Side chains at the interface of a minibinder and a Clostridium HxlR-type protein

The starting design is a helical minibinder of 81 residues, modelled with its second helix lying against the target, an HTH hxlR-type domain-containing protein from Clostridium.

Target sequence: MKKKKLRDEDAIEKSLKLLSGKWRLRVILEIYKEDKIRFNKLQKNIDGISSIMLTRILKELIENKLVLREQFDEIPPHVEYSLTREALGLCQVFNVLEELGKKLK

Starting binder sequence: GKKEKVEKLVKEYMPELKKYAEAIVAKGGPEAEDDLADLKGDFLFEVFLKAADSGELLEHARELLSDFFEPYFEEARKKNQ

A model of the two together, with the target as the first chain:
Amino acid sequence: MKKKKLRDEDAIEKSLKLLSGKWRLRVILEIYKEDKIRFNKLQKNIDGISSIMLTRILKELIENKLVLREQFDEIPPHVEYSLTREALGLCQVFNVLEELGKKLK
Amino acid sequence: GKKEKVEKLVKEYMPELKKYAEAIVAKGGPEAEDDLADLKGDFLFEVFLKAADSGELLEHARELLSDFFEPYFEEARKKNQ
Repeated sequence: MKKKKLRDEDAIEKSLKLLSGKWRLRVILEIYKEDKIRFNKLQKNIDGISSIMLTRILKELIENKLVLREQFDEIPPHVEYSLTREALGLCQVFNVLEELGKKLK
Repeated sequence: GKKEKVEKLVKEYMPELKKYAEAIVAKGGPEAEDDLADLKGDFLFEVFLKAADSGELLEHARELLSDFFEPYFEEARKKNQ
């Protein structure tokens, strides 16, 4: 058997806690696909997510600096969500998930 | 308690929400309902940030905002028919 490289498991666990669950990676993926997106369209893009659940997830992702919420001064006010530079690194995670998913057919 | 705090905050927003909702409906068009939905979602988020720190409180805020916005959604639908 090959020996495995040791990893910082505490760091991995923090990421897992933030990204685990039914919706969190899906929310990140949908923001990524649109570059900048409004609340209503984001909710429509994710089948079955409630506004309550989306609000909770967005708040958590913003607090952990993975999502940026920008409010523009206009009437009515305009709010957009986008990924931070830190979160764009998750593209590699989606690439691996995509490759794995192709093999599971 | 905390439920009264949420209600107070939503009521404080109502004059602004009325102004914005009326502007959206006055503009009309096929985007009006989406614009109202965005306004509602944006303010639900604000209430969550400031007052509603539990699922029950956030659902209460959603109910209050939904009741507030429903007449504007109805008006927008009529104008778009």

Along that helix, the binder's Asp34, Asp38, Asp42 and Glu46 form salt bridges with the target's Lys44, Arg38 and Arg69, while its Phe45 and Phe48 rest on the target helix bearing Thr55 and Lys59. Tyr20, in the binder's first helix, meets a target loop at Ile75, Pro76 and Pro77. Leu58 and Arg62, in its third, lie against target Ile52.

Every structure and verdict here comes from computation, with no measured affinity behind it. Each round compares a replacement with the reference, meaning the best design so far.

1. What is your call on Asp38Gln: keep, cut or indifferent? Prediction: cut; binding worsens. Binder Asp38 forms a salt bridge with target Arg38 and a hydrogen bond to the backbone of target Asn40. The glutamine variant cannot be placed reliably on the target, so the missing negative charge is a plausible cause, though only an inferred one.

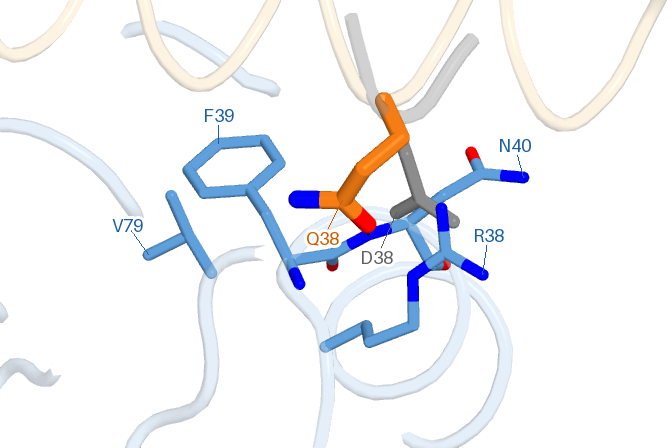
Asp38Gln beside target Arg38, Phe39 and Asn40, with the old side chain gray, the new one orange and target residues blue. The close-ups each come from a single predicted structure, whose polar contacts are dashed; some don't hold up in repeat predictions, and the text doesn't count them.

2. Would the design bind better or worse after Leu58Phe? Prediction: worse, apparently. The binder's leucine sits against target Ile52 and Thr55. Phenylalanine is also hydrophobic, but its rigid ring may fit this spot poorly; the modelled complex is too uncertain to tell.

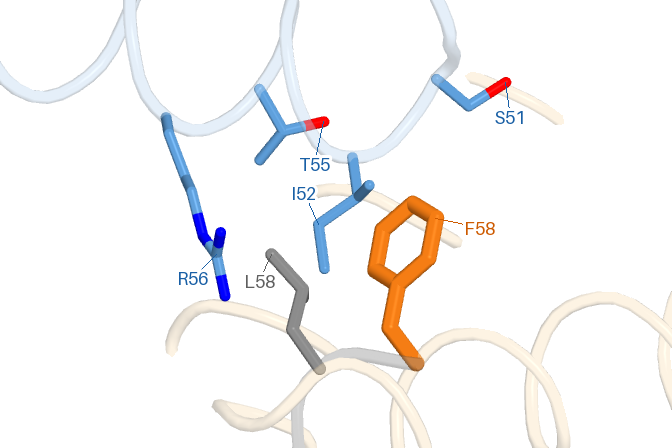
Leu58Phe with target Ile52, Thr55 and Arg56.

3. Suppose we swap in Phe48Trp. Is that an upgrade for binding? Prediction: no, a downgrade. Binder Phe48 lies across target Thr55, Arg56 and Lys59. No dependable arrangement emerges with tryptophan, whose fused rings may be too broad for that surface.

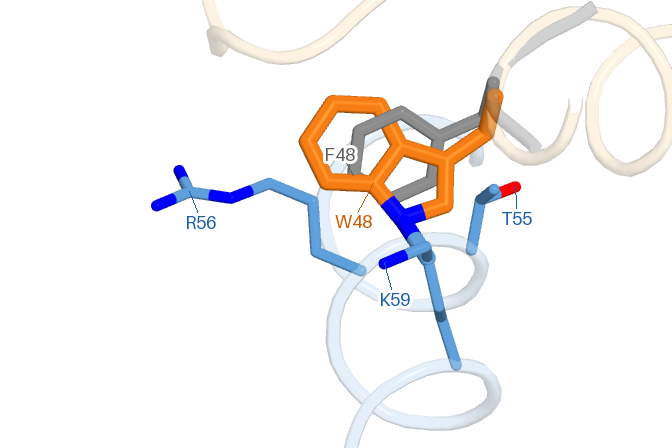
Phe48Trp beside target Thr55, Arg56 and Lys59.

4. Should you expect Glu46Gln to leave binding intact, or change it? Prediction: leave it about intact. The binder's glutamate forms a salt bridge with target Arg69, whereas glutamine only grazes that arginine and target Gln71. This bridge therefore seems dispensable when a polar side chain of similar size takes over. The reference keeps Glu46.

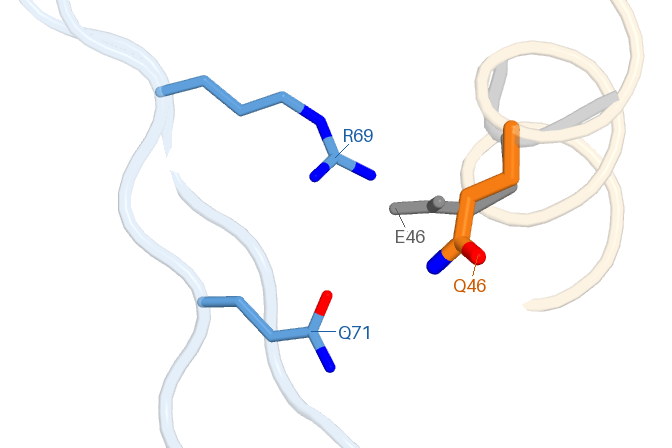
Glu46Gln near target Arg69 and Gln71.

5. Which bin does Glu46Phe belong in: stronger binder, weaker binder or no change? Prediction: weaker binder. Phenylalanine cannot form the salt bridge to target Arg69, and the variant's placement is uncertain. Since uncharged glutamine is tolerated, the likelier trouble is a bulky nonpolar ring in polar surroundings.

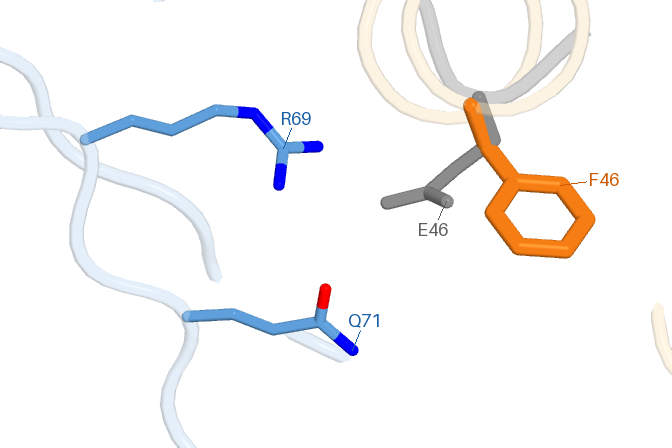
Glu46Phe with target Arg69 and Gln71.

6. What is the effect of Arg62Glu on binding? Prediction: positive. Both side chains rest on target Ile52, and binder Glu59 now touches it too. No new salt bridge appears, but reversing the charge may suit a target face rich in lysine and arginine. Arg62Glu is carried forward in the new reference.

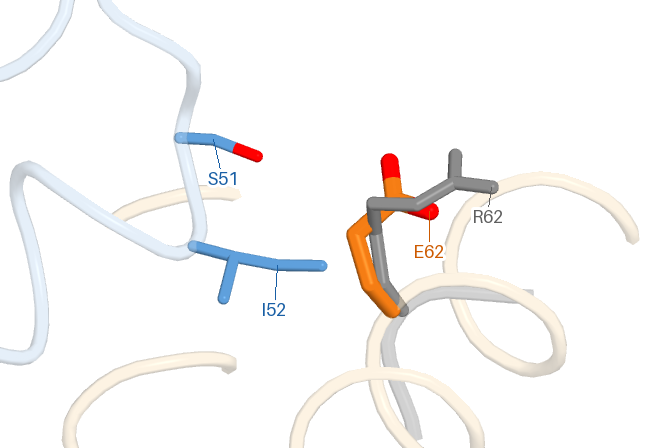
Arg62Glu beside target Ser51 and Ile52.

7. Make a call on Tyr20Asp: keep, cut or indifferent? Prediction: cut; binding worsens. The binder's tyrosine spans target Ile75, Pro76 and Pro77, while aspartate reaches only Pro77. A short, charged side chain probably covers this nonpolar loop badly, and a contact gained between binder Leu49 and target Lys59 does not compensate.

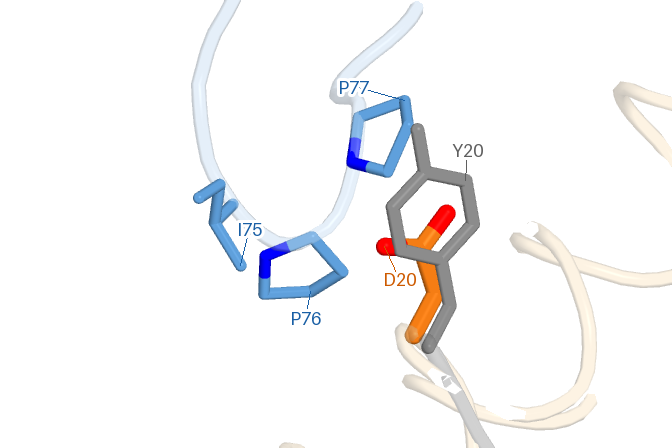
Tyr20Asp with target Ile75, Pro76 and Pro77.

8. Is binding better or worse after Phe43Tyr? Prediction: better. With or without the added hydroxyl, the binder's ring only brushes target Pro77, so the contacts do not explain the gain. Phe43Tyr joins Arg62Glu in the reference.

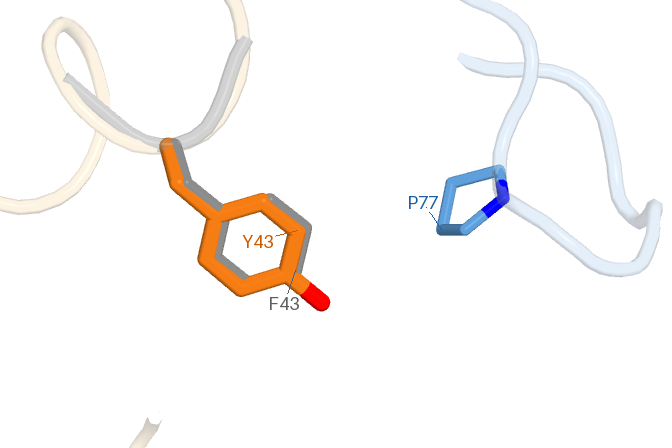
Phe43Tyr near target Pro77.

9. Suppose Ala37Thr goes in. Would that upgrade binding? Prediction: no, it is a downgrade. Alanine and threonine both sit against target Asn40, leaving no clear cause in the contacts. Threonine branches close to the backbone and generally suits helices less well, which could matter in the binder's main contact helix.

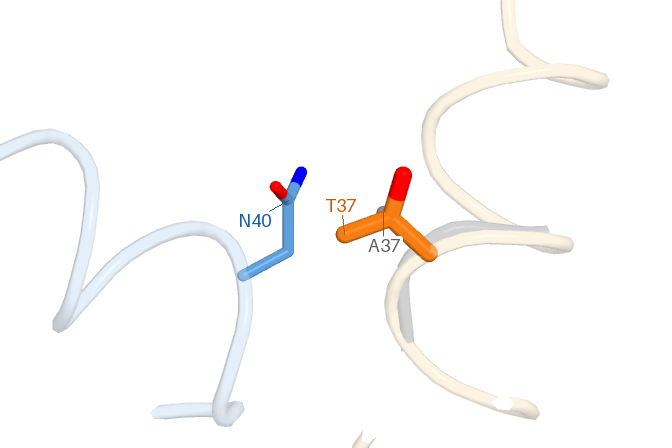
Ala37Thr beside target Asn40.

10. On the present reference, does Glu46Phe leave binding intact, or change it? Prediction: change it, much for the worse. The ring leans on target Arg69 in place of the salt bridge, and binder Leu44 loses touch with target Thr55. As in round 5, bulk and lost polarity look more to blame than lost charge alone.

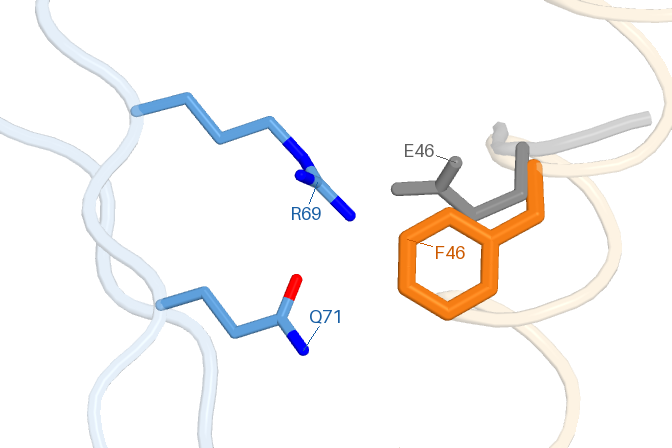
Glu46Phe near target Arg69 and Gln71.

11. How would you sort Phe45Trp: stronger binder, weaker binder or no change? Prediction: a far weaker binder. Binder Phe45 nestles among target Thr55, Leu58, Lys59, Ile62 and Arg69, and tryptophan keeps all but Thr55. Elsewhere, binder Asp42 loses its backbone hydrogen bond to target Arg69, and binder Leu44 parts from target Thr55. The larger ring may be levering the helix out of position.

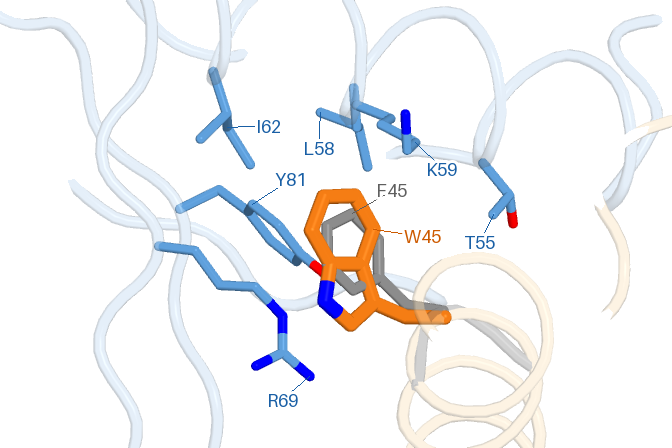
Phe45Trp among target Thr55, Leu58, Lys59, Ile62 and Arg69.

12. What effect does Asp38Gln have on binding in the present reference? Prediction: strongly negative. The binder's aspartate pairs with target Arg38 and hydrogen bonds to the backbone of target Phe39 and Asn40. Glutamine still touches Arg38 and Asn40 but makes none of those bonds, suggesting that the site needs a short carboxylate.

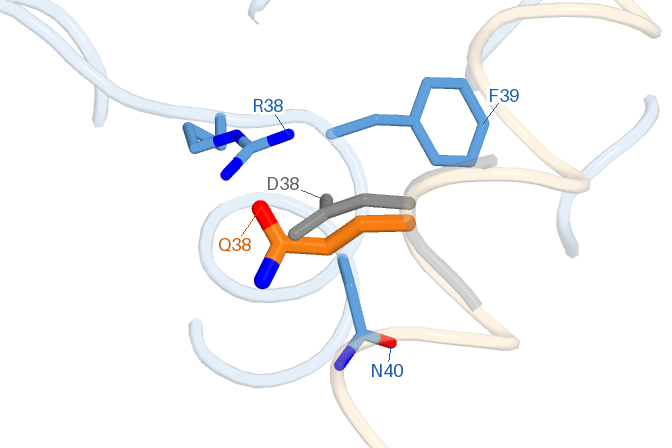
Asp38Gln with target Arg38, Phe39 and Asn40.

13. Keep, cut or indifferent: what do you say to Leu58Met? Prediction: cut; binding worsens. In this reference, binder Leu58 touches target Ile52, Thr55 and Arg56, whereas methionine retains only Ile52. Taken with round 2, this suggests that leucine's compact, branched shape matters beyond its hydrophobicity.

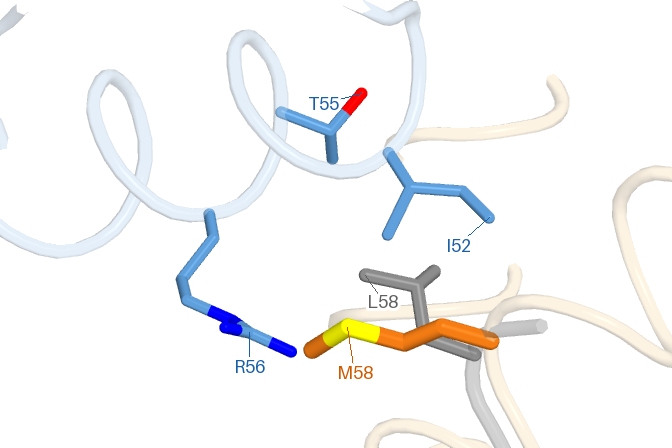
Leu58Met beside target Ile52, Thr55 and Arg56.

14. Would the binder hold on better or worse after Glu46Arg? Prediction: worse. Arginine gains a hydrogen bond to target Gln71, but puts a positive charge beside target Arg69, glutamate's former partner. Binder Asp38 also loses its hydrogen bond to the backbone of target Phe39. Repulsion would explain why arginine fares poorly where glutamine does no evident harm.

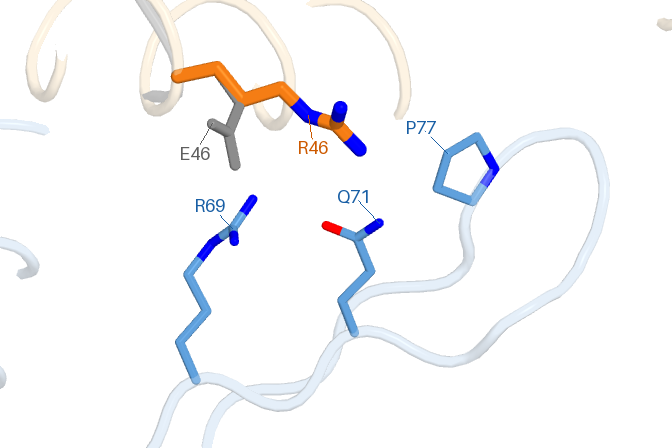
Glu46Arg with target Arg69, Gln71 and Pro77.

15. Imagine swapping in Phe45Arg. Is that an upgrade for binding? Prediction: no, a large downgrade. The binder's phenylalanine occupies a site lined partly by target Leu58 and Ile62, and the arginine variant yields no trustworthy complex. A positive group is probably unwelcome between those nonpolar residues and the target's Lys59 and Arg69.

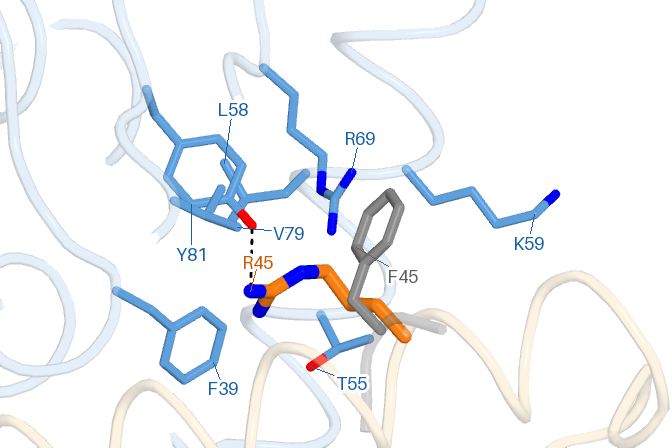
Phe45Arg among target Thr55, Leu58, Lys59 and Arg69.

16. Do you expect Asp38Tyr to preserve binding, or change it? Prediction: change it, greatly for the worse. With tyrosine, the binder has no convincing position on the target. A large neutral ring presumably cannot reproduce aspartate's pairing with target Arg38 or its close approach to the neighboring backbone.

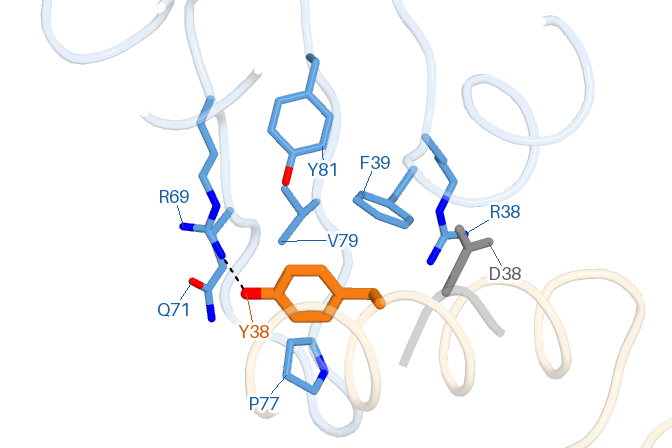
Asp38Tyr with target Arg38, Phe39, Arg69 and Val79.

17. Where does Gly41Asn go: stronger binder, weaker binder or no change? Prediction: stronger binder. The binder's glycine hardly reaches target Phe39; asparagine rests against that ring and hydrogen bonds to target Ser51. Binder Leu49 gains contact with target Lys59, while binder Leu44 leaves target Ser51 and Thr55. Filling the gap with a small polar side chain appears to outweigh those losses, and Gly41Asn enters the reference.

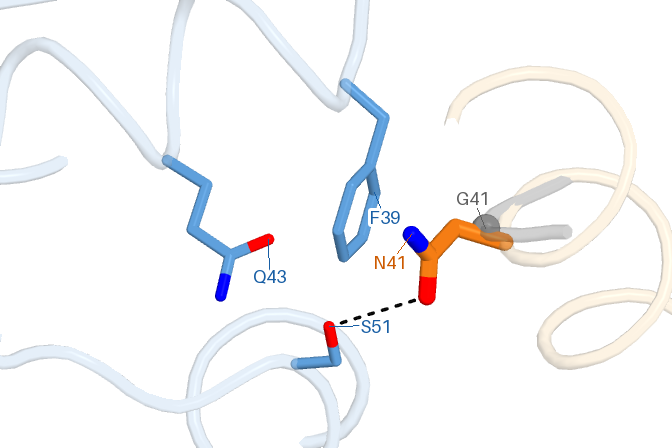
Gly41Asn beside target Phe39, Gln43 and Ser51.

18. Briefly, what is the effect of Phe45Glu on binding? Prediction: strongly negative. Glutamate forms a salt bridge with target Arg69, hydrogen bonds to target Tyr81 and touches target Thr55, but gives up the ring's packing against target Leu58, Lys59 and Ile62. New polar bonds seemingly cannot repay the loss of that hydrophobic fit.

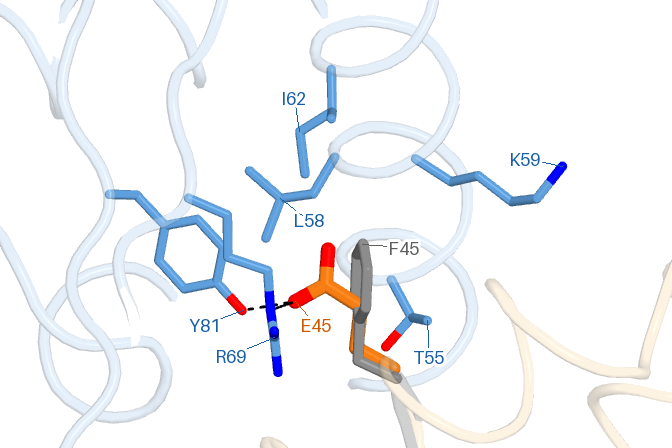
Phe45Glu among target Thr55, Leu58, Ile62, Arg69 and Tyr81.

19. What is your call on Phe48Tyr: keep, cut or indifferent? Prediction: indifferent; binding is roughly flat. Either ring lies on target Thr55, Arg56 and Lys59. The site seems to accommodate a hydroxyl more readily than tryptophan's extra ring. The reference retains Phe48.

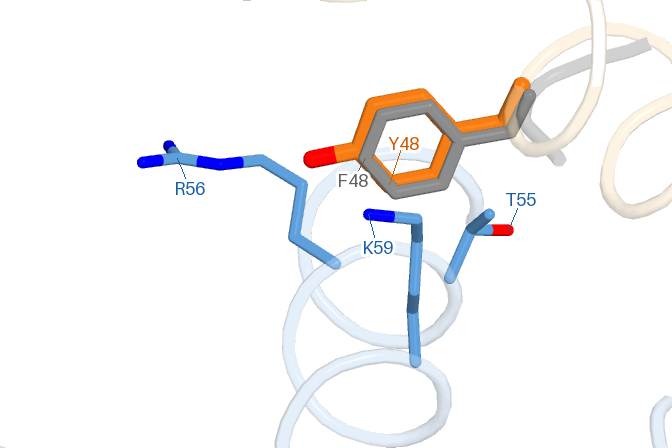
Phe48Tyr beside target Thr55, Arg56 and Lys59.

The best design of the series carries Gly41Asn+Phe43Tyr+Arg62Glu. It is predicted to bind far better than the starting design, and its interface is modelled with confidence.

Final binder sequence: GKKEKVEKLVKEYMPELKKYAEAIVAKGGPEAEDDLADLKNDYLFEVFLKAADSGELLEHAEELLSDFFEPYFEEARKKNQ

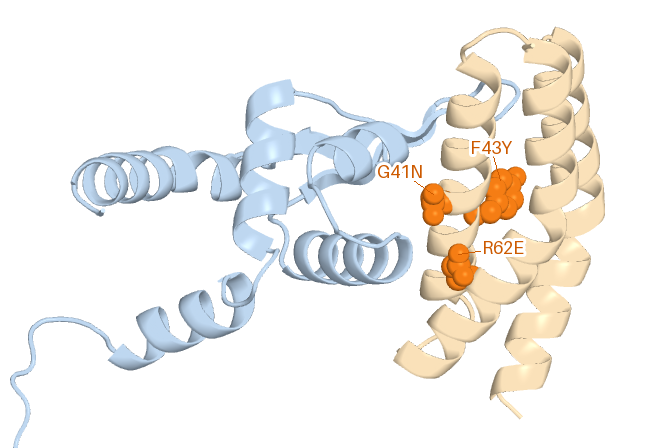
The whole final complex, with the target pale blue, the binder pale orange and the side chains that differ from the start as orange spheres.

The predictions favor a binder whose central helix combines a precise acidic contact with a closely fitted aromatic one. They call for aspartate at binder position 38, against target Arg38 and the adjacent backbone, and phenylalanine at binder position 45, against target Leu58 and Ile62. Glutamine or tyrosine at the former, and tryptophan or a charged side chain at the latter, can carry large predicted costs.

Around these, the predictions favor binder Tyr20 over aspartate on the target's proline loop, alanine over threonine at binder position 37, and leucine over phenylalanine or methionine at 58. Binder position 48 accepts phenylalanine or tyrosine but does worse with tryptophan. Position 46 accepts glutamate or glutamine, while phenylalanine and arginine are best avoided so near target Arg69.

Modelled binding also benefits from binder Asn41 reaching target Phe39 and Ser51, from glutamate in place of arginine at binder position 62, and from binder Tyr43, although its contacts leave that preference unexplained.